Designing a nanobody against a fungal rhodanese domain

The target is a rhodanese domain-containing protein from Hypocreomycetidae.

Target sequence: MMKEDESVAGKDYLLIDLRRTDHQGGTIRGSINLPAQSLYPALPTVYNMIKAAGIRRVIWYCSSSRGRGTRAACWFSDYLEEKGDTSTQSLILLDGIKGWAKGGAEYVECIDDYDHAYWESQ

Starting nanobody, numbered sequentially along the chain: QVQLQESGGGLVQPGGSLRLSCAASGFTFSDHPVGWFRQAPGKEREFVAASNQILGLTNYADSVKGRFTISTDNAKNTVYLQMNSLNSGDTAVYYCAALSELRAYLRPEEYYDYWGQGTQVTVSS

Folding the sequences together gives this model.
């Protein structure tokens, strides 16, 4: 049985880091930083970009994804409903980058600019 | 209603190989993280492997890394655990599990919402 192609950030999914002043310890590979404060007015642009790129999944995260991540996912989900779009998913990466940093070597190697001292102190 | 059903367990000699399967109904592995856990007699259930297809990531317990491979056939909505170079320490009931939400950290068993009934793997000389 042939395997499907690997999932690629910016083609198959868009991974959005919502952190601003707490943007520390590095970033999950393939994410773009769009602080939550800038997000709401940018939702139509984000939507147009992901539709033009054929992206089916938009994934939101922050440090632990309890507040900003949930809010962003809900805003975008509401926007998708408003547009009648049933082919796109708005997803929260639960546990955020803190959870990712706990994932072991395979996850840590996917953190760009990984700050070992920062994560040791968390 | 979500159901997970493991198969492919059995008796195998040390050094042998076995492939476990987990078929799902009521949800889709391409949209949900999936994990394999195992429980040896008298021991706590432990993490073996997990896959997140959305993000293209896999994770393995140190004790199985390099010997076990998790993979998925989306057309059959089935996840596999290929187990090579088996030894007596791998004897256990193996469970397939999945969770409804996307999480960064997939090792804690308490994060998983759905569980199969398990399939016995026995490695004996």
């Amino acid at each position: 049985m042939m395997k499907e192609d690997e999932s690629v950030a910016g083609k198959d999914y868009l991974l959005i880091d919502l952190r601003r002043t707490d943007h520390q310890g590095g970033t999950i590979r393939g994410s773009i930083n769009l602080p939550a404060q800038s997000l709401y007015p940018a939702l139509p642009t984000v939507y147009n970009m992901i539709k033009a790129a054929g992206i089916r999944r938009v994934i939101w995260y922050c440090s632990s994804s309890r507040g900003r991540g949930t809010r962003a996912a809900c805003w975008f989900s509401d926007y998708l409903e408003e547009k009648g779009d049933t082919s796109t998913q708005s997803l929260i990466l639960l546990d955020g980058i803190k959870g990712w940093a706990k994932g072991g070597a395979e996850y840590v190697e996917c953190i760009d600019d990984y700050d070992h001292a920062y994560w040791e102190s968390q | 209603q979500v159901q997970l059903q493991e198969s492919g367990g059995g008796l195998v000699q040390p050094g042998g190989s076995l492939r476990l399967s987990c078929a799902a109904s009521g949800f889709t592995f391409s949209d949900h993280p999936v994990g394999w856990f195992r429980q040896a007699p008298g021991k706590e259930r432990e993490f073996v492997a997990a896959s997140n297809q959305i993000l293209g990531l896999t994770n393995y317990a140190d004790s199985v890394k390099g010997r076990f491979t998790i993979s998925t056939d989306n057309a059959k909505n089935t996840v596999y655990l290929q187990m090579n170079s088996l030894n007596s320490g791998d004897t256990a009931v193996y469970y397939c599990a999945a969770l409804s939400e996307l999480r960064a950290y997939l090792r804690p068993e308490e994060y998983y919402d759905y569980w199969g009934q398990g399939t016995q793997v026995t490695v004996s000389s």

All structures and mutation effects here are inferred from a model's predictions, not measured.

Q: What happens with A to W at position 104 and R to L at position 107, both in CDR3?

A: Predicted binding is sharply reduced, with no reliable pose. The binder's A104 rests against target W100, where a bulky indole may not fit. Binder R107 has no stable contact, but this trial cannot separate the two mutations.

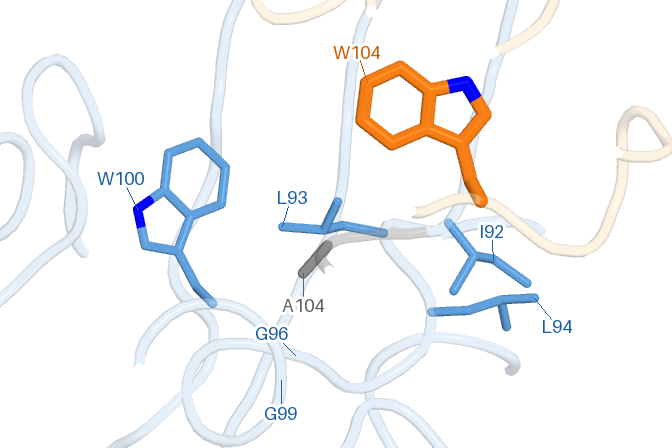
A to W at position 104, overlaid on the earlier pose near target L93, L94 and W100, with the old side chain gray, the new orange and target residues blue. In every panel, a dashed line is a polar contact in that particular model; the text counts only contacts that most of the models share.

Q: What about Q to K at position 53 and L to F at position 57 in CDR2, with S to A at position 100 in CDR3?

A: The combination is expected to enhance affinity and becomes the incumbent. Position 53, which only grazed target S7, now forms a salt bridge with target D5. Position 57 keeps target W100 and trades Y107 for M1, K3 and C110, while binder Y105 picks up target Y107. Position 100 makes no lasting contact either way. The charge pair and broader aromatic surface may both help.

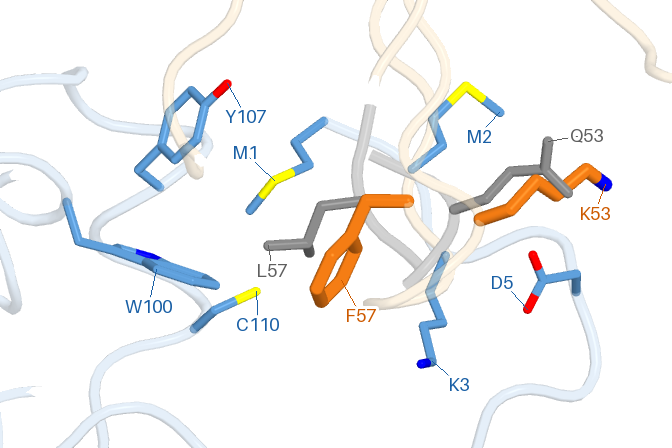
L to F at position 57 and Q to K at position 53, with target M1, K3, D5, W100 and C110.

Q: How do K to S at position 53, G to A at position 56 and L to E at position 102 fare?

A: The variant is far less likely to bind, by the model, which cannot place it confidently. Binder K53 loses the charge that paired with target D5, and G56, whose backbone bonds to target E4, gains a methyl. CDR3's L102 lies against target I59 and L93, a greasy patch probably unsuited to glutamate. Any of these could be responsible.

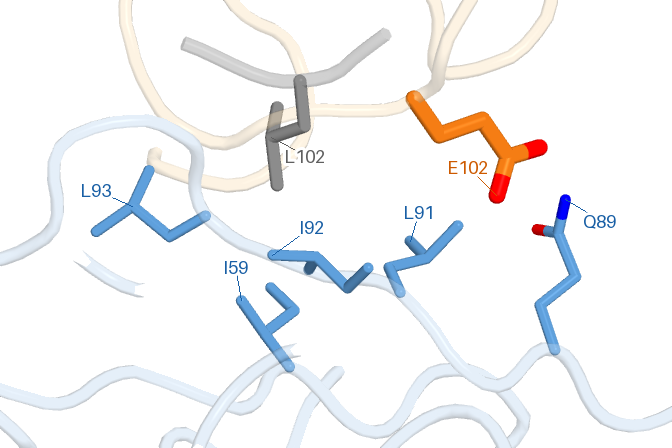
L to E at position 102, overlaid on the earlier pose near target I59, L91 and L93.

Q: What does Y to K at position 111 in CDR3 do?

A: It is expected to reduce affinity greatly, and no dependable pose remains. The tyrosine only brushes target D95 and K102. The new lysine might repel K102, but such light contacts do not explain so large an effect.

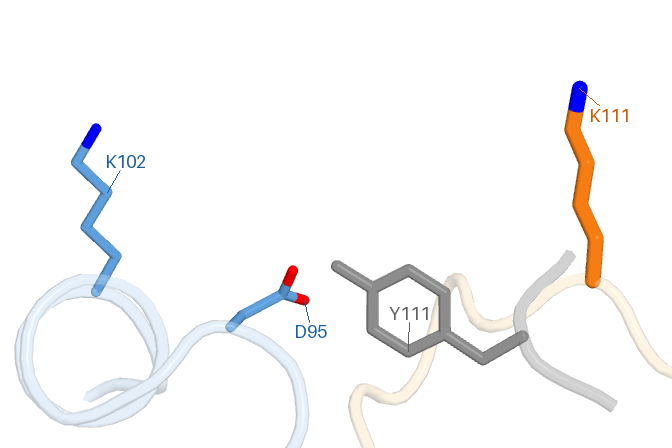
Y to K at position 111, with target D95 and K102.

Q: And Y to A at position 105 in CDR3?

A: Predicted binding drops steeply, leaving the pose uncertain. The tyrosine lies against target G103 and Y107. Glycine leaves a helix surface open for a flat ring, which alanine is probably too small to cover.

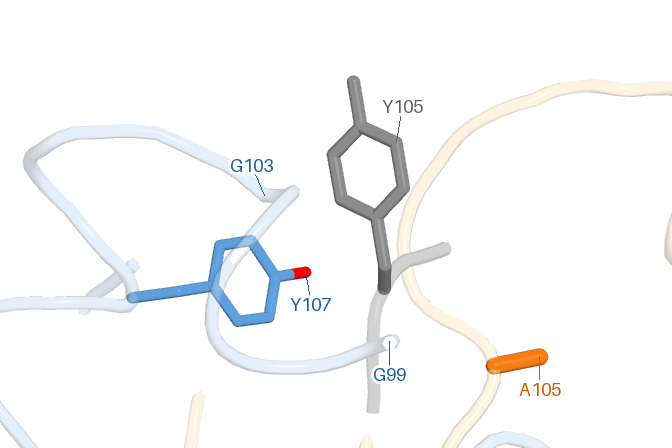
Y to A at position 105, overlaid on the earlier pose near target G99, G103 and Y107.

Q: What follows from G to M at position 56 and R to A at position 103?

A: Binding is much less likely, by the model, and no pose is convincing. Binder R103 leans on target L94 and forms a salt bridge with D95, which alanine cannot do. Methionine may also crowd the CDR2 turn where G56 bonds to target E4.

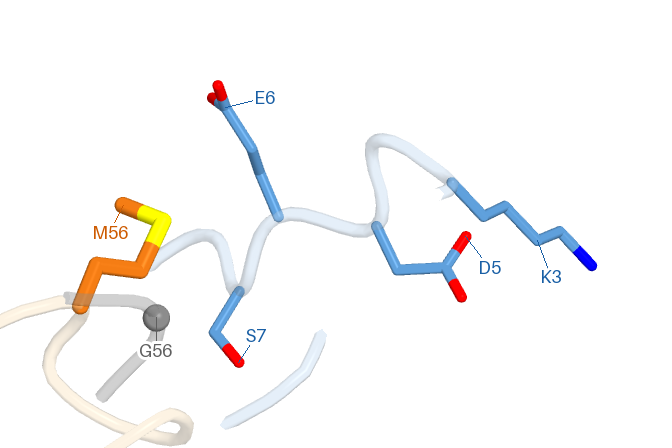
G to M at position 56, with target K3, D5, E6 and S7.

Q: What about D to S at position 31 in CDR1 and F to S at position 57?

A: Predicted binding is greatly reduced. Position 31 gives up its salt bridge with target R57, merely skimming that residue and Q89. The binder's position 57 lets go of target M1, K3 and C110 and hardly reaches W100. Both losses plausibly matter.

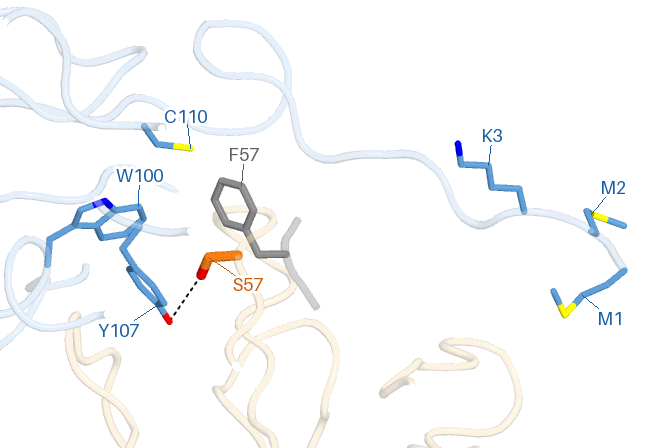
F to S at position 57, with target M1, K3, W100 and C110.

Q: How does F to R at position 57 fare alone?

A: A large reduction in affinity is expected. The arginine still meets target W100 and C110 and adds a hydrogen bond to the E106 backbone, while binder N59 settles against that glutamate. Contacts with target M1 and K3 disappear, however. This site seems to prefer a hydrophobic side chain to a charged one.

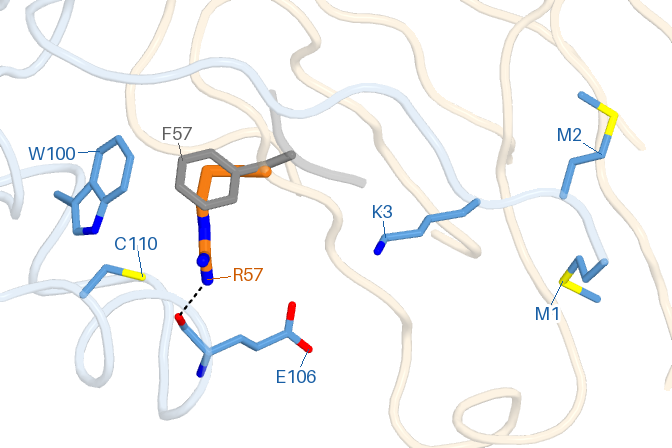
F to R at position 57, with target M1, K3, W100, E106 and C110.

Q: What does P to L at position 108 in CDR3 do?

A: Predicted binding is improved, making this the incumbent. Neither residue keeps a contact with the target. Yet binder A104 and Y105 gain backbone hydrogen bonds to target D95, while Y105 leaves target Y107. Removing proline's constraint may let the loop settle more snugly.

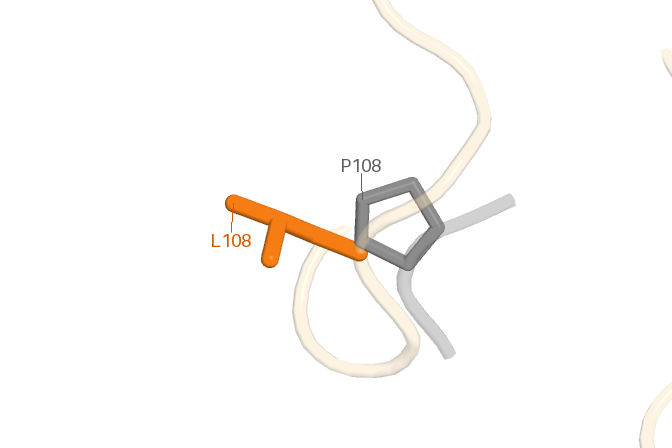
P to L at position 108, with no target residue close enough to draw.

Q: What happens with S to R at position 30, F to P at position 57 and A to D at position 104?

A: The model finds binding far less likely and settles on no pose. Binder S30 has only a glancing contact with target R57, which arginine could repel. Proline removes the ring now lying against target W100, E106, Y107 and C110. Aspartate brings charge where A104 nestles against target L93 and W100. All three are plausible culprits.

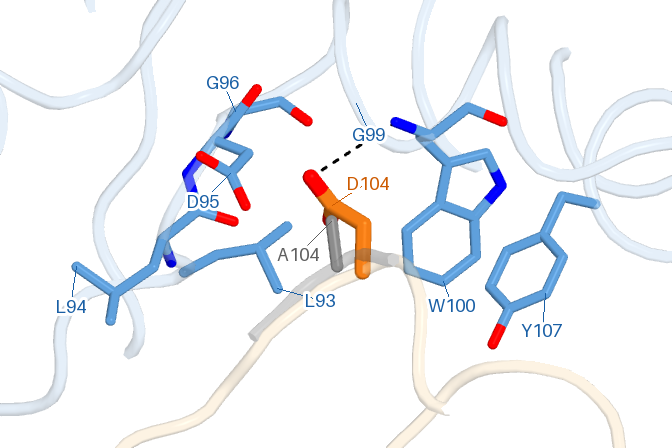
A to D at position 104, with target L93, L94, D95, W100 and Y107.

Q: And R to P at position 103?

A: This is expected to reduce affinity severely, with no trustworthy pose. Proline cannot replace arginine's salt bridge to target D95 or its reach along L94. It may also distort the backbone between binder L102 and A104, both hydrogen-bonded to target L94.

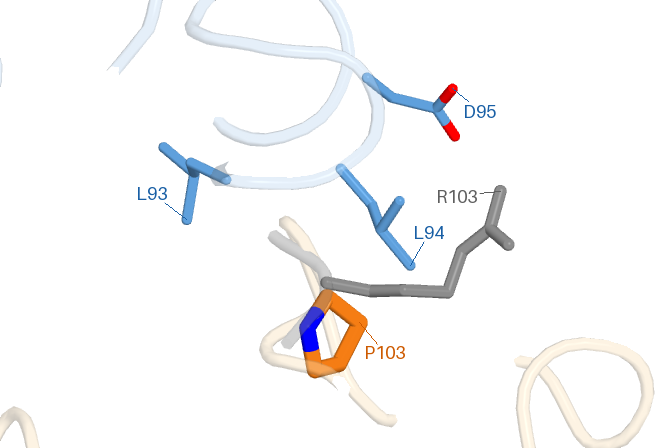
R to P at position 103, with target L93, L94 and D95.

Q: What about I to L at position 54, L to I at position 55 and A to Y at position 104?

A: Predicted binding is heavily reduced, and the placement becomes unreliable. In CDR2, I54 touches target R57, and L55 fits against target Y13, L15 and W100, so altered branching could matter. Crowding at position 104 seems likelier, echoing the tryptophan variant, though neither substitution is tested alone.

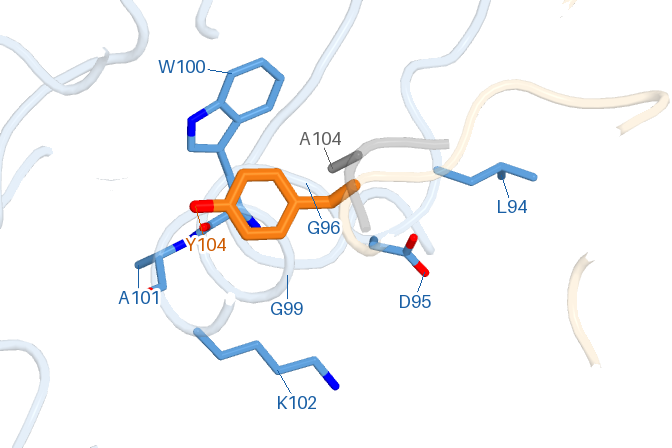
A to Y at position 104, overlaid on the earlier pose near target L94, G99 and W100.

Q: What does S to G at position 30 in CDR1 do?

A: Predicted binding is essentially unchanged, and the incumbent stays. A faint contact with target R57 goes, and binder I54 gains one with target Y13. The serine side chain appears dispensable.

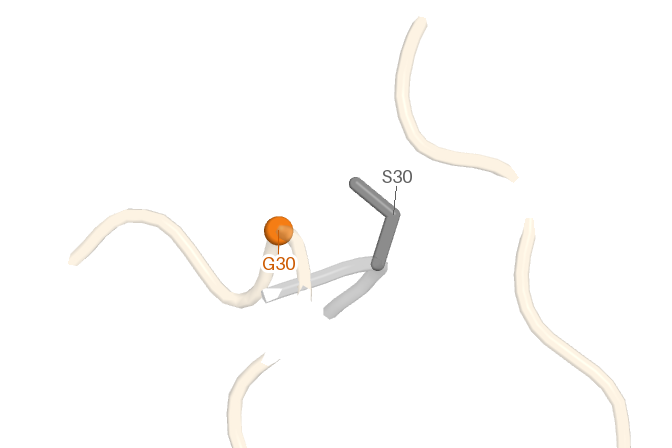
S to G at position 30, with no target residue close enough to draw.

Q: How do D to E at position 31, I to V at position 54 and T to R at position 58 fare?

A: The variant is much less likely to bind, by the model. Glutamate keeps the charge but loses the salt bridge to target R57, suggesting that length matters. Valine keeps the backbone bond to target S7 but also loses R57. Position 58, formerly just brushing target E106, gains a salt bridge with target E4 and a backbone bond with M2, evidently without offsetting the losses.

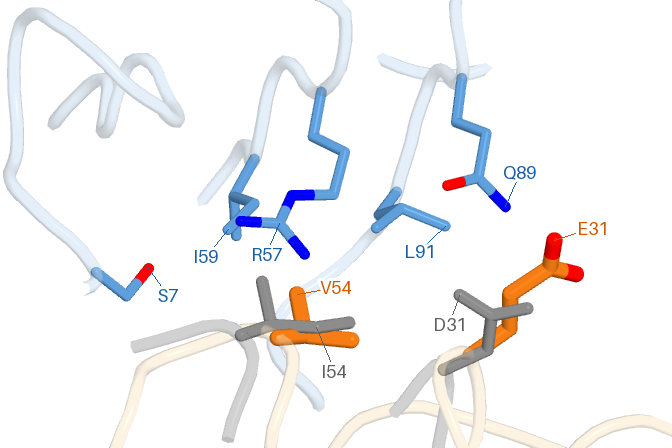
I to V at position 54 and D to E at position 31, with target S7, R57 and Q89.

Q: What follows from T to V at position 58 and L to V at position 102?

A: Expected affinity is greatly reduced, and no clear pose emerges. Binder T58 hardly meets target E106, so suspicion falls on position 102. Valine stays hydrophobic but may be too short to reach target I59 and L93.

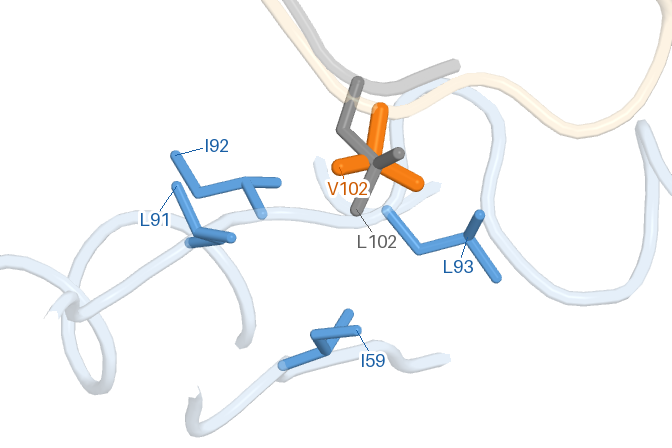
L to V at position 102, with target I59, L91 and L93.

Q: What about Y to H at position 105 and L to F at position 106 in CDR3?

A: Predicted binding falls a long way. Histidine keeps target G99 and G103 and gains Y107, but loses K102 and the backbone bond to D95. Position 106 loses its backbone bond to target Y107. Binder A104 and N59 also lose hydrogen bonds, to target D95 and E106 respectively, suggesting a shifted fit.

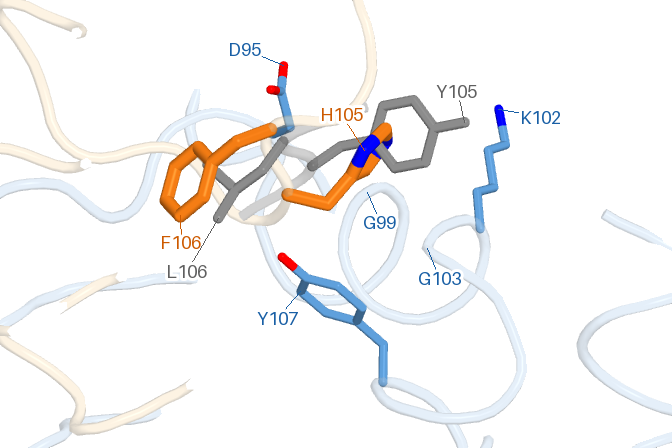
Y to H at position 105 and L to F at position 106, with target D95, K102, G103 and Y107.

Q: What happens with F to V at position 29 in CDR1 and Y to D at position 111?

A: The pair is expected to enhance affinity and becomes the incumbent. Position 29 has no stable contact before or after, and position 111 loses a slight touch on target D95. The contacts do not explain the gain, and neither mutation can claim it alone.

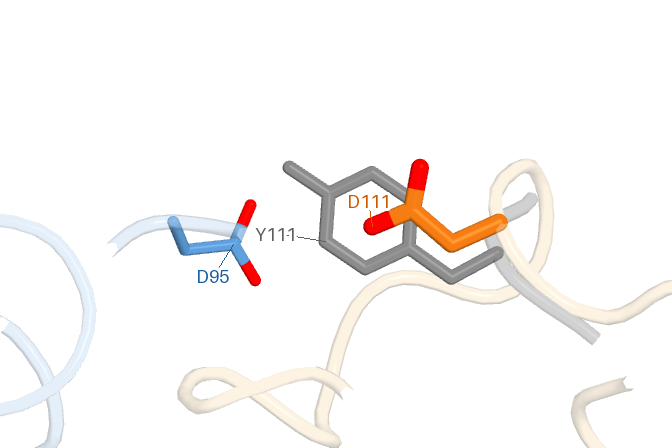
Y to D at position 111, with target D95.

This last incumbent is the best design overall, with a confidently modelled interface, and is predicted to bind far better than the start. It carries F to V at position 29, Q to K at 53, L to F at 57, S to A at 100, P to L at 108 and Y to D at 111.

Final sequence: QVQLQESGGGLVQPGGSLRLSCAASGFTVSDHPVGWFRQAPGKEREFVAASNKILGFTNYADSVKGRFTISTDNAKNTVYLQMNSLNSGDTAVYYCAALAELRAYLRLEEDYDYWGQGTQVTVSS

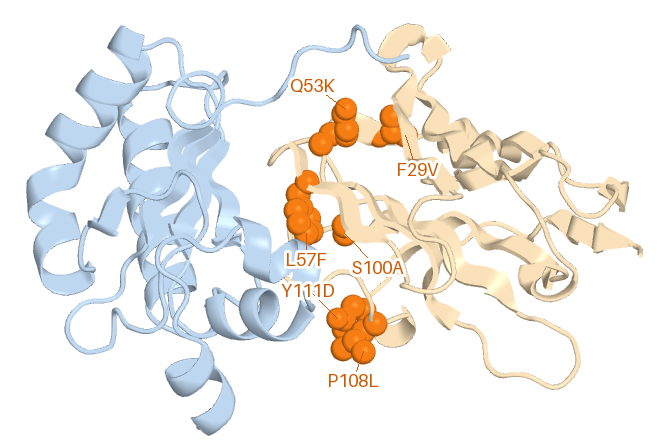
The final complex, with the target pale blue, the binder pale orange and side chains that differ from the start as orange spheres.

The predictions favor a CDR3 whose backbone bonds to target L94, D95 and Y107. Its side chains should include leucine at 102 against target I59 and L93, arginine at 103 for target D95, a small residue at 104 beside target W100, and tyrosine at 105 over target G103. In CDR2, they favor hydrophobic L55 and F57 around target W100. Binder D31 and I54 hold target R57, while binder N59, Y60 and K65 engage target E106.

The predictions argue against arginine at binder position 57, proline at 103, alanine at 105 and lysine at 111. Combined mutations also caution against shortening or charging position 102, adding bulk or charge at 104, and replacing G56 or D31. Positions that do not touch the target still deserve attention, as leucine at 108 shows.